Mutations in a nanobody against an EthD domain-containing protein

The target is an EthD domain-containing protein from Mycobacteriales.
Target sequence: MSAAVLFAWSSPTSQETDAEFNQWYDTVHAPQVKEAIGTEVRLNRYLLSEPNADNAATVPRYLAVYEFSDTDVATAHAALMGAFKGRKFDMSPTIDSKAGSMQWYTPVQ
Starting nanobody, the first template, numbered sequentially along the chain: QVQLVESGGGLVQAEGSLRLSCLVSGDIGSVNVMGWYRQAPGKQREFVARIFSSNPPRYADSVRGRFTISKDNSKKTLYLQMGSLQPEDTAVYYCRLRGYDVYWGQGTQVTVSS

Folding the sequences together gives this model.
């Protein structure tokens, strides 16, 4: 079964909160996302690397890629929303709440 | 090395109150979630309450309004104030910390008699 992916963009509130943001992401947030999806989930995280320095962001921007194959996008999305409404996530004050986004993808082939 | 030591359990009559403490030692870092879980005989361990940063405390529905979680950073102690206790609250109560890893205490028995 080919894996689906969740692209989750997030940023700290500033350069000064970057270290605490990443510690929170790796130790608290990512485990809670994986628990909410409820299947085996592989995570890789990336820092946005803009080759053109004129376009570089002033605050670090991160992409988390959550890969899963034992459920589908609709089910995983519903599980994440249910966990959020069920207050299963502990959110750090270091995350910029207005900078995040999520996109869901299935394999093309 | 992180250690969690619970205390304050015991036997209490229904409608009574009890305060649990969890003393934390070792390097837990500045980012951590602390909480209480419980396990009744023959049941799976269940979430009771947790606290993180300045977020509002979170509670299981079965204890909301009766239990209060708090912490004292200067004493490195997590508390659970349990009020209006019922026989259904009888369980071993565990302190839990999620930080660099997940740590559990040894548990403290709470027994509520009718």
């Amino acid at each position: 079964m080919s894996a689906a992916v969740l692209f989750a963009w997030s940023s700290p509130t500033s350069q000064e909160t970057d270290a605490e943001f990443n510690q929170w992401y790796d130790t608290v947030h990512a485990p809670q996302v994986k628990e909410a999806i409820g299947t085996e989930v592989r995570l890789n995280r990336y820092l946005l690397s803009e080759p053109n320095a004129d376009n570089a962001a002033t605050v670090p921007r991160y992409l988390a890629v959550y890969e899963f194959s034992d459920t589908d996008v609709a089910t995983a999305h519903a599980a994440l929303m249910g966990a959020f409404k069920g207050r299963k996530f502990d959110m750090s004050p270091t995350i910029d709440s207005k900078a995040g986004s999520m996109q869901w993808y299935t394999p093309v082939q | 090395q992180v250690q969690l030591v619970e205390s304050g359990g015991g036997l209490v009559q229904a409608e009574g109150s009890l305060r649990l403490s969890c003393l934390v030692s070792g390097d837990i870092g500045s980012v951590n979630v602390m909480g209480w879980y419980r396990q009744a005989p023959g049941k799976q361990r269940e979430f009771v309450a947790r606290i993180f940063s300045s977020n509002p405390p979170r509670y299981a529905d079965s204890v909301r309004g009766r239990f209060t979680i708090s912490k004292d950073n200067s004493k490195k102690t997590l508390y659970l104030q349990m009020g209006s206790l019922q026989p259904e609250d009888t369980a071993v109560y565990y302190c839990r910390l999620r930080g660099y890893d997940v740590y559990w205490g040894q548990g403290t028995q709470v027994t509520v008699s009718s």
Every structure and every outcome described here came from a computer model; none was measured in an experiment.

The first mutant was R98K/Y100D, with both mutations in CDR3. In the template, R98 formed a salt bridge with the target's E35, and Y100 lay against the target's Q23. The double mutant was computed to be strongly unfavorable, so the template stayed unchanged. The model settled on no reliable placement, leaving no new contacts to read. K98 kept the positive charge, so one possible reason is that D100 replaced a large aromatic side chain with a small, charged one, but the pair was not separated.

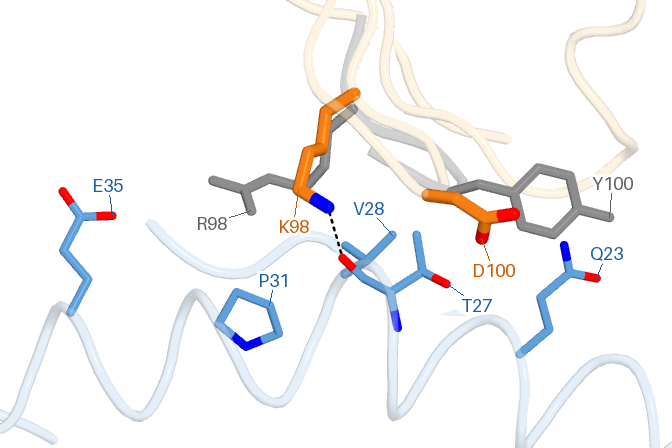
Close-up of R98K and Y100D, with the old side chains in gray, the new ones in orange and the target's Q23, T27, V28, P31 and E35 in blue. Dashes in these pictures mark polar contacts in a single prediction; the text goes by what most predictions agree on, which may be fewer bonds.

The next mutant, V33I/G99Y, paired a CDR1 mutation with one in CDR3. V33 rested against the target's V28 and D90, while G99 made only slight contact with T27. Predicted affinity rose, and this mutant became the template. I33 kept both of V33's neighbors, and Y99 now lay firmly against T27. Nearby, the binder's S30 hydrogen-bonded to Q23, the backbone of V31 to T27, and Y100 reached D26. R50 lost some of its contacts, including a hydrogen bond to the backbone of the target's R87. The larger surface of Y99 probably contributed, though the mutations were not tested apart.

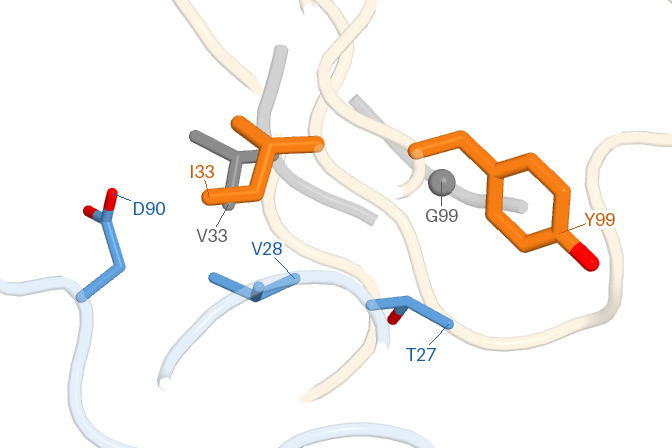
Close-up of V33I and G99Y with the target's T27, V28 and D90.

S54Y was a single mutation in CDR2, where S54 only grazed the target's P93. The modelled interface improved, and S54Y joined the template. Y54 hydrogen-bonded to the target's E20 and S92 and lay against both of them and P93. In exchange, F52 lost its contact with S92, and N55 lost a hydrogen bond to the backbone of M91. The likely reason is that tyrosine is both large and polar, so it could cover more of the target while still forming hydrogen bonds.

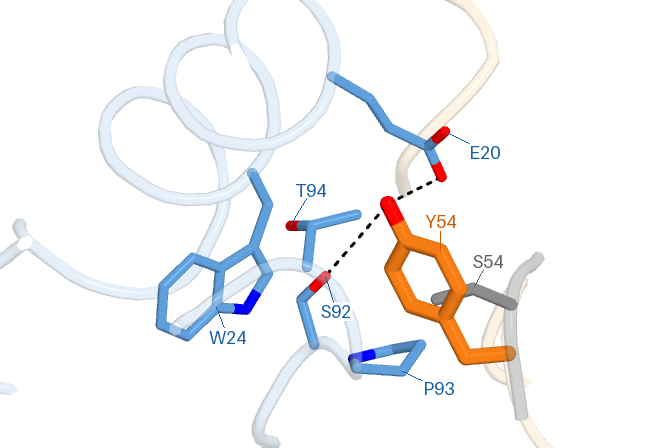
Close-up of S54Y with the target's E20, W24, S92, P93 and T94.

F52M changed a neighboring CDR2 residue. F52 lay against the target's W24, D90 and M91. This mutation was expected to hurt badly, and the template was kept. M52 still touched W24 and D90 and added V28, but it lost M91, while Y54 lost its hydrogen bond to E20. N55 regained its bond to the backbone of M91. Methionine is hydrophobic but not aromatic; beyond that, these modest shifts do not explain so large a predicted loss.

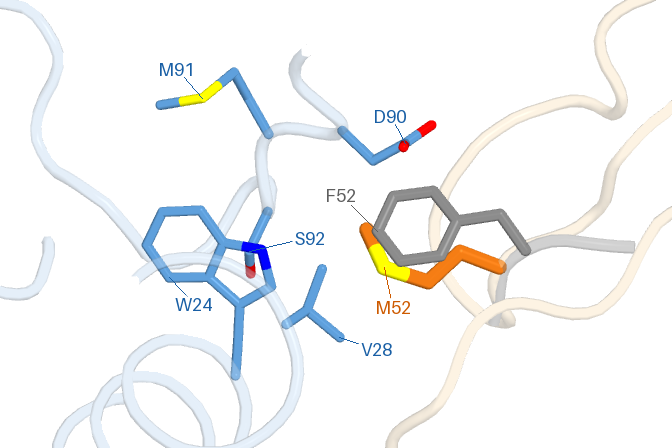
Close-up of F52M with the target's W24, V28, D90, M91 and S92.

I33V/N55Y restored the original valine in CDR1 and introduced a tyrosine in CDR2. I33 was touching the target's D90, and N55 had no steady contact with the target. The pair was predicted to boost binding, and both mutations entered the template. V33 touched V28 as well as D90, and the side chain of Y55 hydrogen-bonded to the backbone of M91. V31 lost its contact with Q23, and Y54 its hydrogen bond to S92. The new polar contact from Y55 may have helped, but the model does not show how much each mutation contributed.

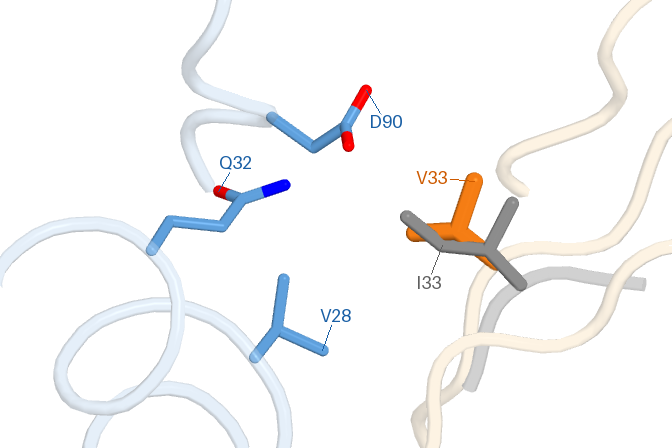
Close-up of I33V with the target's V28, Q32 and D90.

V33Y/R50K altered CDR1 and CDR2 together. V33 sat against the target's V28 and D90, and R50 held D90 through a salt bridge. Predicted affinity fell sharply, and the template did not change. No dependable placement emerged, so the new contacts are unknown. Because lysine keeps the positive charge, the much greater bulk of Y33 is one plausible cause, although a specific need for arginine at position 50 cannot be excluded.

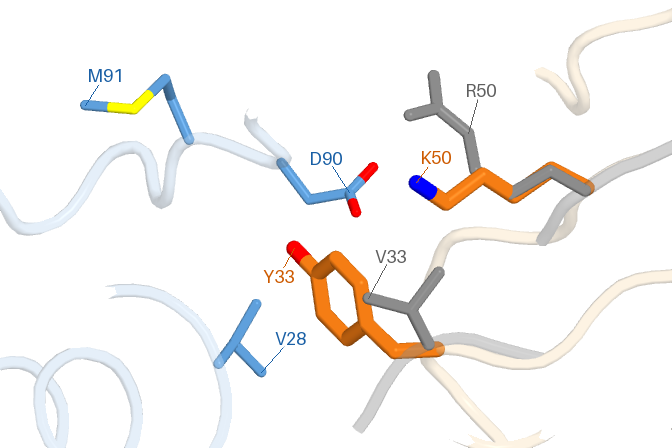
Close-up of V33Y and R50K, laid onto the earlier design's pose, with the target's V28, D90 and M91.

S53G/Y55N placed two mutations in CDR2, on either side of Y54. S53 had no steady contact with the target, while Y55 hydrogen-bonded to the backbone of M91. The mutant was computed to be unfavorable, and the template stood. N55 kept the bond to M91's backbone, and G53 touched nothing steadily. The visible loss was at Y54, which gave up E20 entirely and its contact with S92. V31, R50 and F52 each gained a contact, so the balance probably turned on Y54, whichever mutation disturbed it.

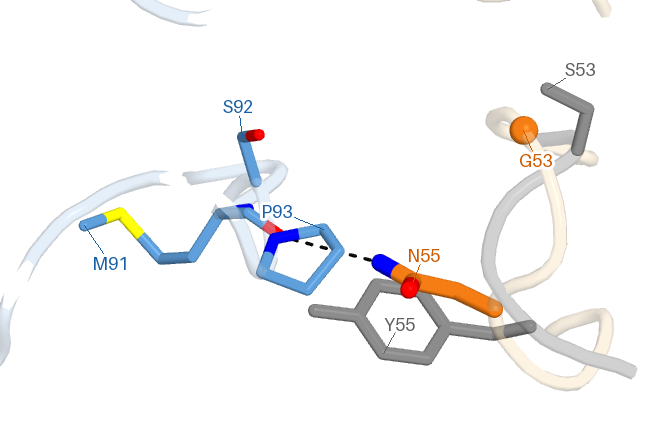
Close-up of Y55N and S53G with the target's M91, S92 and P93.

R50A/F52Y changed two more CDR2 residues. R50 paired with the target's D90 through a salt bridge, and F52 lay against D90 and M91. The modelled interface deteriorated severely, and the template was retained. The model gave no placement firm enough to read. Alanine has no charge to offer D90, which is a likely part of the problem; the effect of Y52 cannot be judged from this pair.

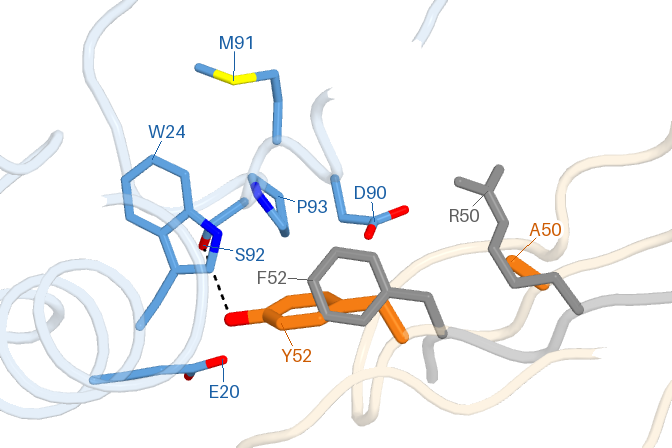
Close-up of F52Y and R50A with the target's E20, W24, D90, M91, S92 and P93.

F52M/S53G brought methionine back to position 52, now beside a glycine. F52 touched the target's D90 and M91, and S53 made no steady contact. The mutant was predicted to bind about as well as the template, which was not replaced. M52 touched W24, D90 and S92, and V31 regained Q23. Y54 lost E20 and S92, while Y55 picked up a hydrogen bond to E20. These exchanges may roughly cancel, and they suggest that the effect of methionine here depends on its surroundings.

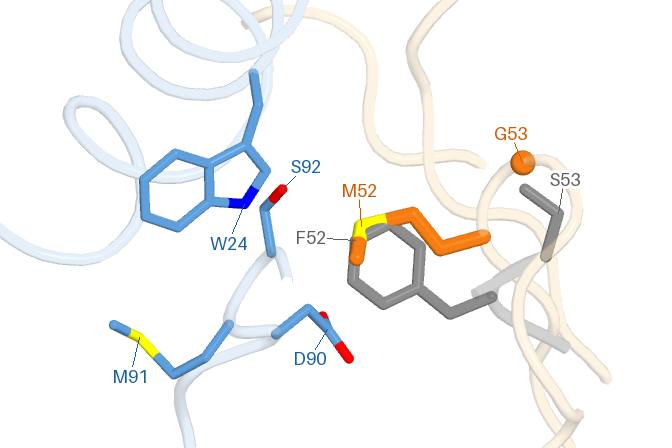
Close-up of F52M and S53G with the target's W24, D90, M91 and S92.

F52K tested a charged side chain at the same position, where F52 lay against the target's D90 and M91. It was expected to hurt binding by a wide margin, so F52 remained in the template. K52 stayed near D90 and hydrogen-bonded to the backbone of M91, but Y55 lost its own bond to that backbone and Y54 its contact with S92. Replacing an aromatic, hydrophobic side chain with a charged one probably cost more than the new bond returned.

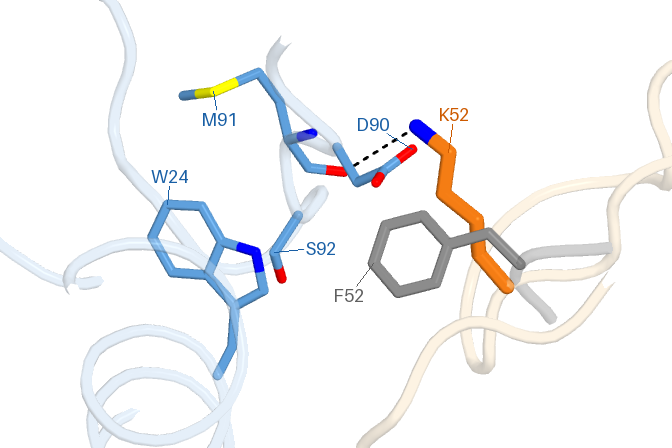
Close-up of F52K with the target's W24, D90, M91 and S92.

R50S/Y100V joined a CDR2 mutation to one in CDR3. R50 formed its salt bridge with the target's D90. Y100 touched D26 and T27 and shared a backbone-to-backbone hydrogen bond with T27. The pair was predicted to diminish binding greatly, and the template was unaltered. S50 had no steady contact. V100 kept T27 and the backbone bond but lost D26, and Y54 lost S92 and P93. The missing charge at position 50 is a likely contributor, alongside the smaller side chain at position 100.

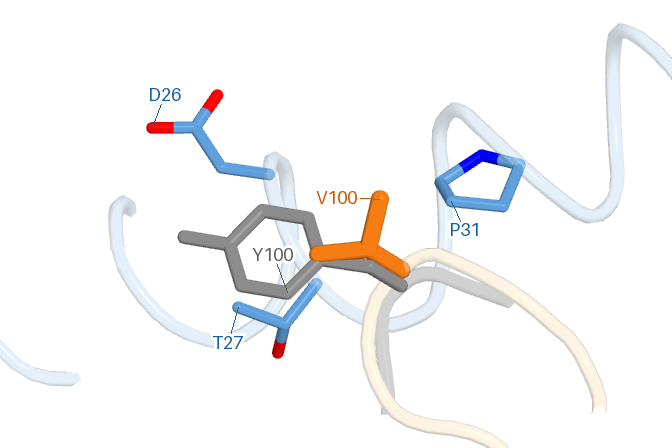
Close-up of Y100V with the target's D26, T27 and P31.

R98H was a single CDR3 mutation. By now R98 lay against the target's V28 and P31 as well as forming a salt bridge with E35. Predicted affinity fell, and R98 stayed in the template. H98 touched Q32 instead and kept only a hydrogen bond to E35. Elsewhere, S30 lost its bond to Q23, F52 lost M91 and Y54 lost S92, against a few gains by V31, R50 and F52. Histidine is smaller than arginine and often uncharged, which would plausibly weaken its hold on the acidic E35.

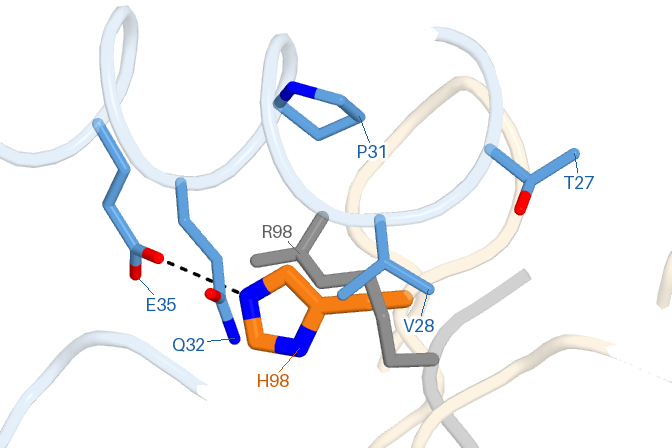
Close-up of R98H with the target's T27, V28, P31, Q32 and E35.

Y55N/R98A combined CDR2 and CDR3. Y55 hydrogen-bonded to the backbone of the target's M91, and R98 held E35 while lying against V28 and P31. This mutant was computed to be highly unfavorable, leaving the template as it was. Its placement was too uncertain to give contacts. Alanine can neither pair with E35 nor cover as much surface, so its loss of charge and size probably mattered, though Y55N was also present.

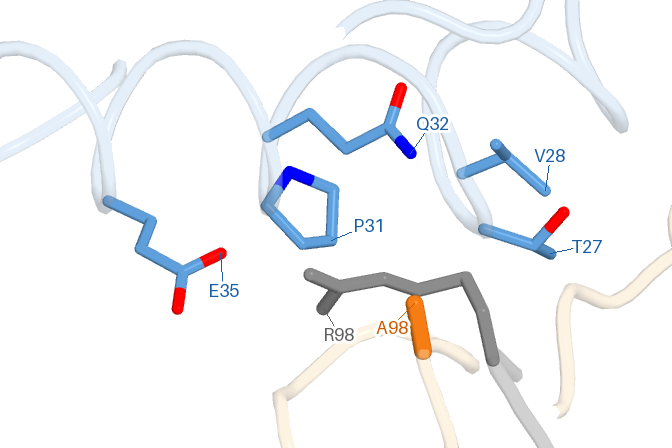
Close-up of R98A with the target's T27, V28, P31, Q32 and E35.

Y55N/Y99S replaced a tyrosine in each of the same two loops. Y55 bonded to the backbone of the target's M91, and Y99 lay against T27. The modelled interface deteriorated markedly, and both tyrosines stayed in the template. N55 kept its bond and also touched D90, but S99 scarcely met T27. The bonds from S30 to Q23 and from V31's backbone to T27 disappeared too. The much smaller side chain of S99 is a reasonable suspect, without proof that it acted alone.

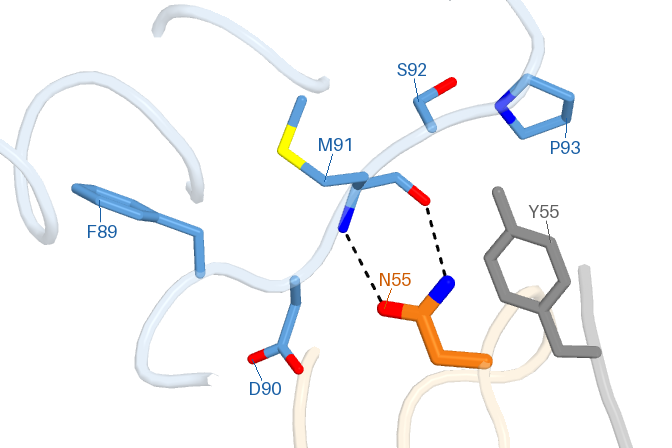
Close-up of Y55N with the target's F89, D90, M91, S92 and P93.

S53G was then tried alone in CDR2, at a residue with no steady target contact. It was predicted to diminish binding strongly, and S53 was kept in the template. G53 touched nothing steadily either, yet its neighbors changed: Y54 lost its hydrogen bond to E20 and its contact with S92, and Y55 lost its bond to M91's backbone. V31 and F52 gained contacts with Q23 and W24. The harm seems to be indirect, and the contacts do not show why it was so large.

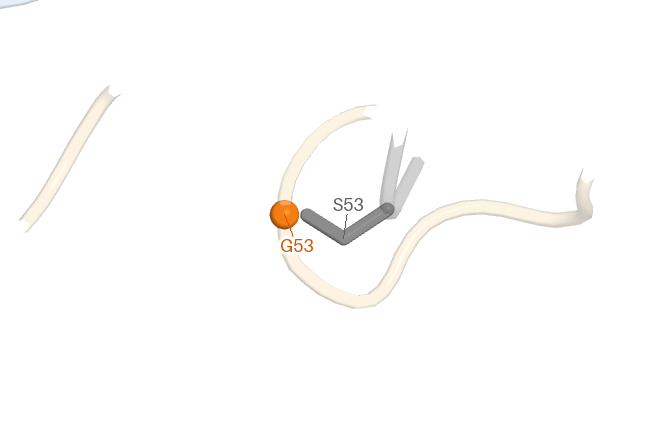
Close-up of S53G, with no target residue close enough to be drawn.

V31A trimmed a CDR1 residue that lay against the target's W24 and whose backbone hydrogen-bonded to T27. The mutation was expected to hurt, and the template kept V31. A31 retained both contacts and added Q23, while F52 gained W24. The contact list therefore does not explain the result; alanine's smaller hydrophobic surface beside W24 is a possible reason.

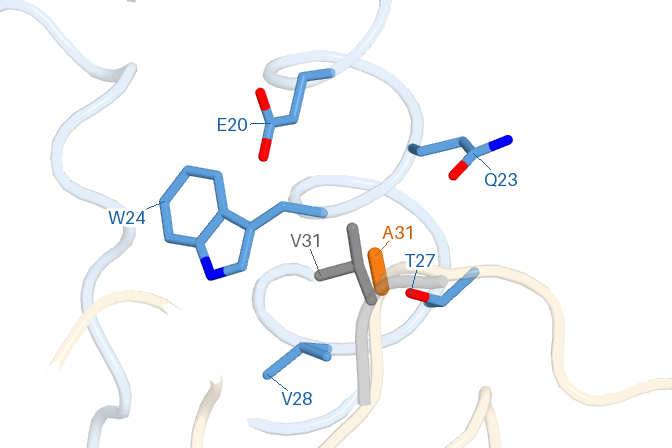
Close-up of V31A with the target's E20, Q23, W24, T27 and V28.

V31G/F52M cut position 31 back further and returned methionine to position 52. V31 had the same contacts with the target's W24 and T27, and F52 touched D90 and M91. Predicted affinity dropped steeply, and the template held. No trustworthy placement was found. Glycine has no side chain to cover W24, which may have contributed, but the share due to M52 is unknown.

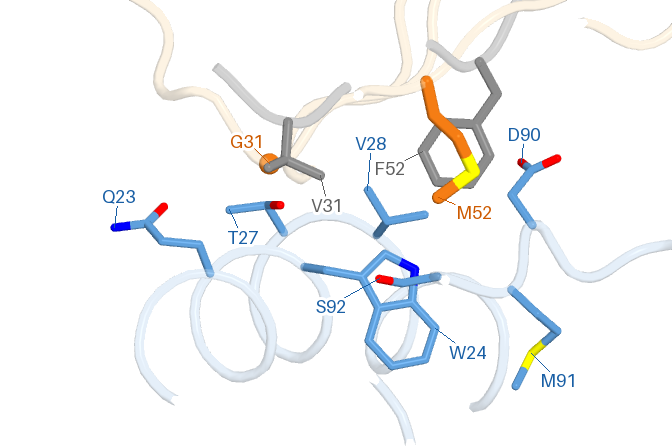
Close-up of F52M and V31G with the target's Q23, W24, T27, V28, D90, M91 and S92.

R50D/Y54F changed two CDR2 residues. R50 formed the salt bridge with the target's D90, and Y54 hydrogen-bonded to E20 while lying against E20, S92 and P93. The pair was computed to be very unfavorable and was not adopted. Again, no contacts could be read reliably. D50 would set a negative charge near the negative D90, a likely source of repulsion, while the effect of F54 remains unresolved.

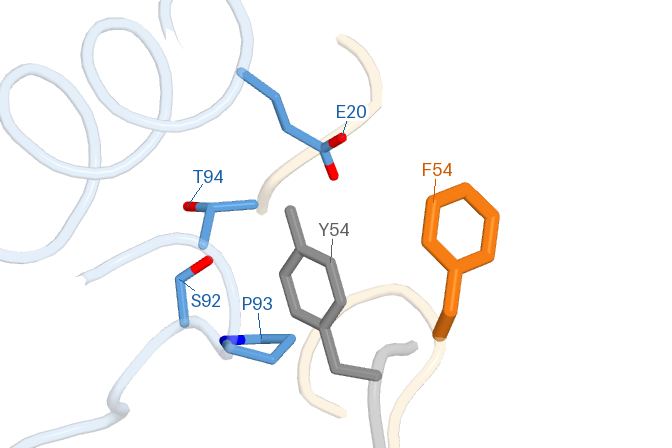
Close-up of Y54F, laid onto the earlier design's pose, with the target's E20, S92, P93 and T94.

R50F/Y54K revisited those two positions, where R50 and Y54 still had the same contacts with D90 and with E20, S92 and P93. The mutant was expected to hurt severely, and the template was left intact. F50 hardly met D90. K54 formed a salt bridge with E20 but lost S92 and P93, and Y55 exchanged its bond to M91's backbone for one to E20. The salt bridge from K54 evidently did not make up for the rest in the model, and losing the charge at position 50 probably mattered.

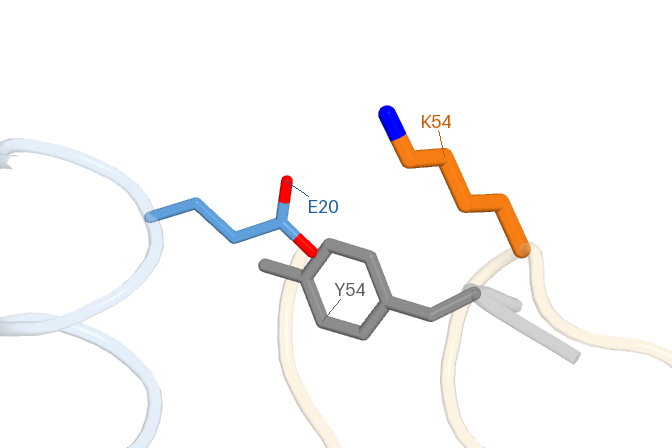
Close-up of Y54K, with the old binder laid onto the new pose, and the target's E20.

The best design overall was the template formed by I33V/N55Y. It differs from the start by S54Y, N55Y and G99Y, and its predicted affinity is far higher, though the model is only moderately sure of its interface.
Final nanobody: QVQLVESGGGLVQAEGSLRLSCLVSGDIGSVNVMGWYRQAPGKQREFVARIFSYYPPRYADSVRGRFTISKDNSKKTLYLQMGSLQPEDTAVYYCRLRYYDVYWGQGTQVTVSS

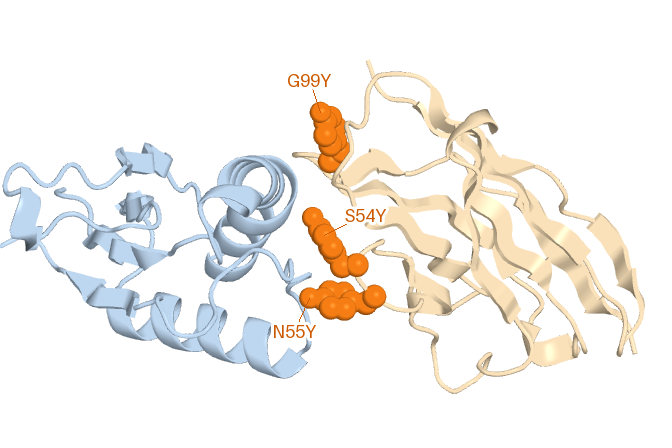
The whole final complex, with the target in pale blue, the binder in pale orange and the side chains that differ from the start as orange spheres.

The predictions favor a binder that meets this target with well-placed arginines and broad aromatic side chains. Position 50 favors arginine, facing the target's D90: K, A, S, D and F all accompanied large predicted losses, though always with a second mutation. Position 98 also favors arginine, facing E35; histidine alone was worse, and K and A fared badly in pairs. Tyrosine is favored at position 54, where it helped on its own by reaching E20, S92 and P93. Tyrosines at 55, 99 and 100 are also favored, with less certainty, because each was tested only in combinations.

Position 52 favors phenylalanine. Lysine is best avoided there, while methionine ranged from level to much worse depending on context. Valine suits position 31, beside W24. Position 33 accepted V or I, but tyrosine came with a large loss in a pair. S53 is worth keeping despite its lack of contact, since glycine alone was predicted to be costly, though not when paired with F52M. In general, the predictions advise against removing positive charge opposite D90 and E35, shrinking the aromatic side chains, or judging a mutation only by the contacts it gains.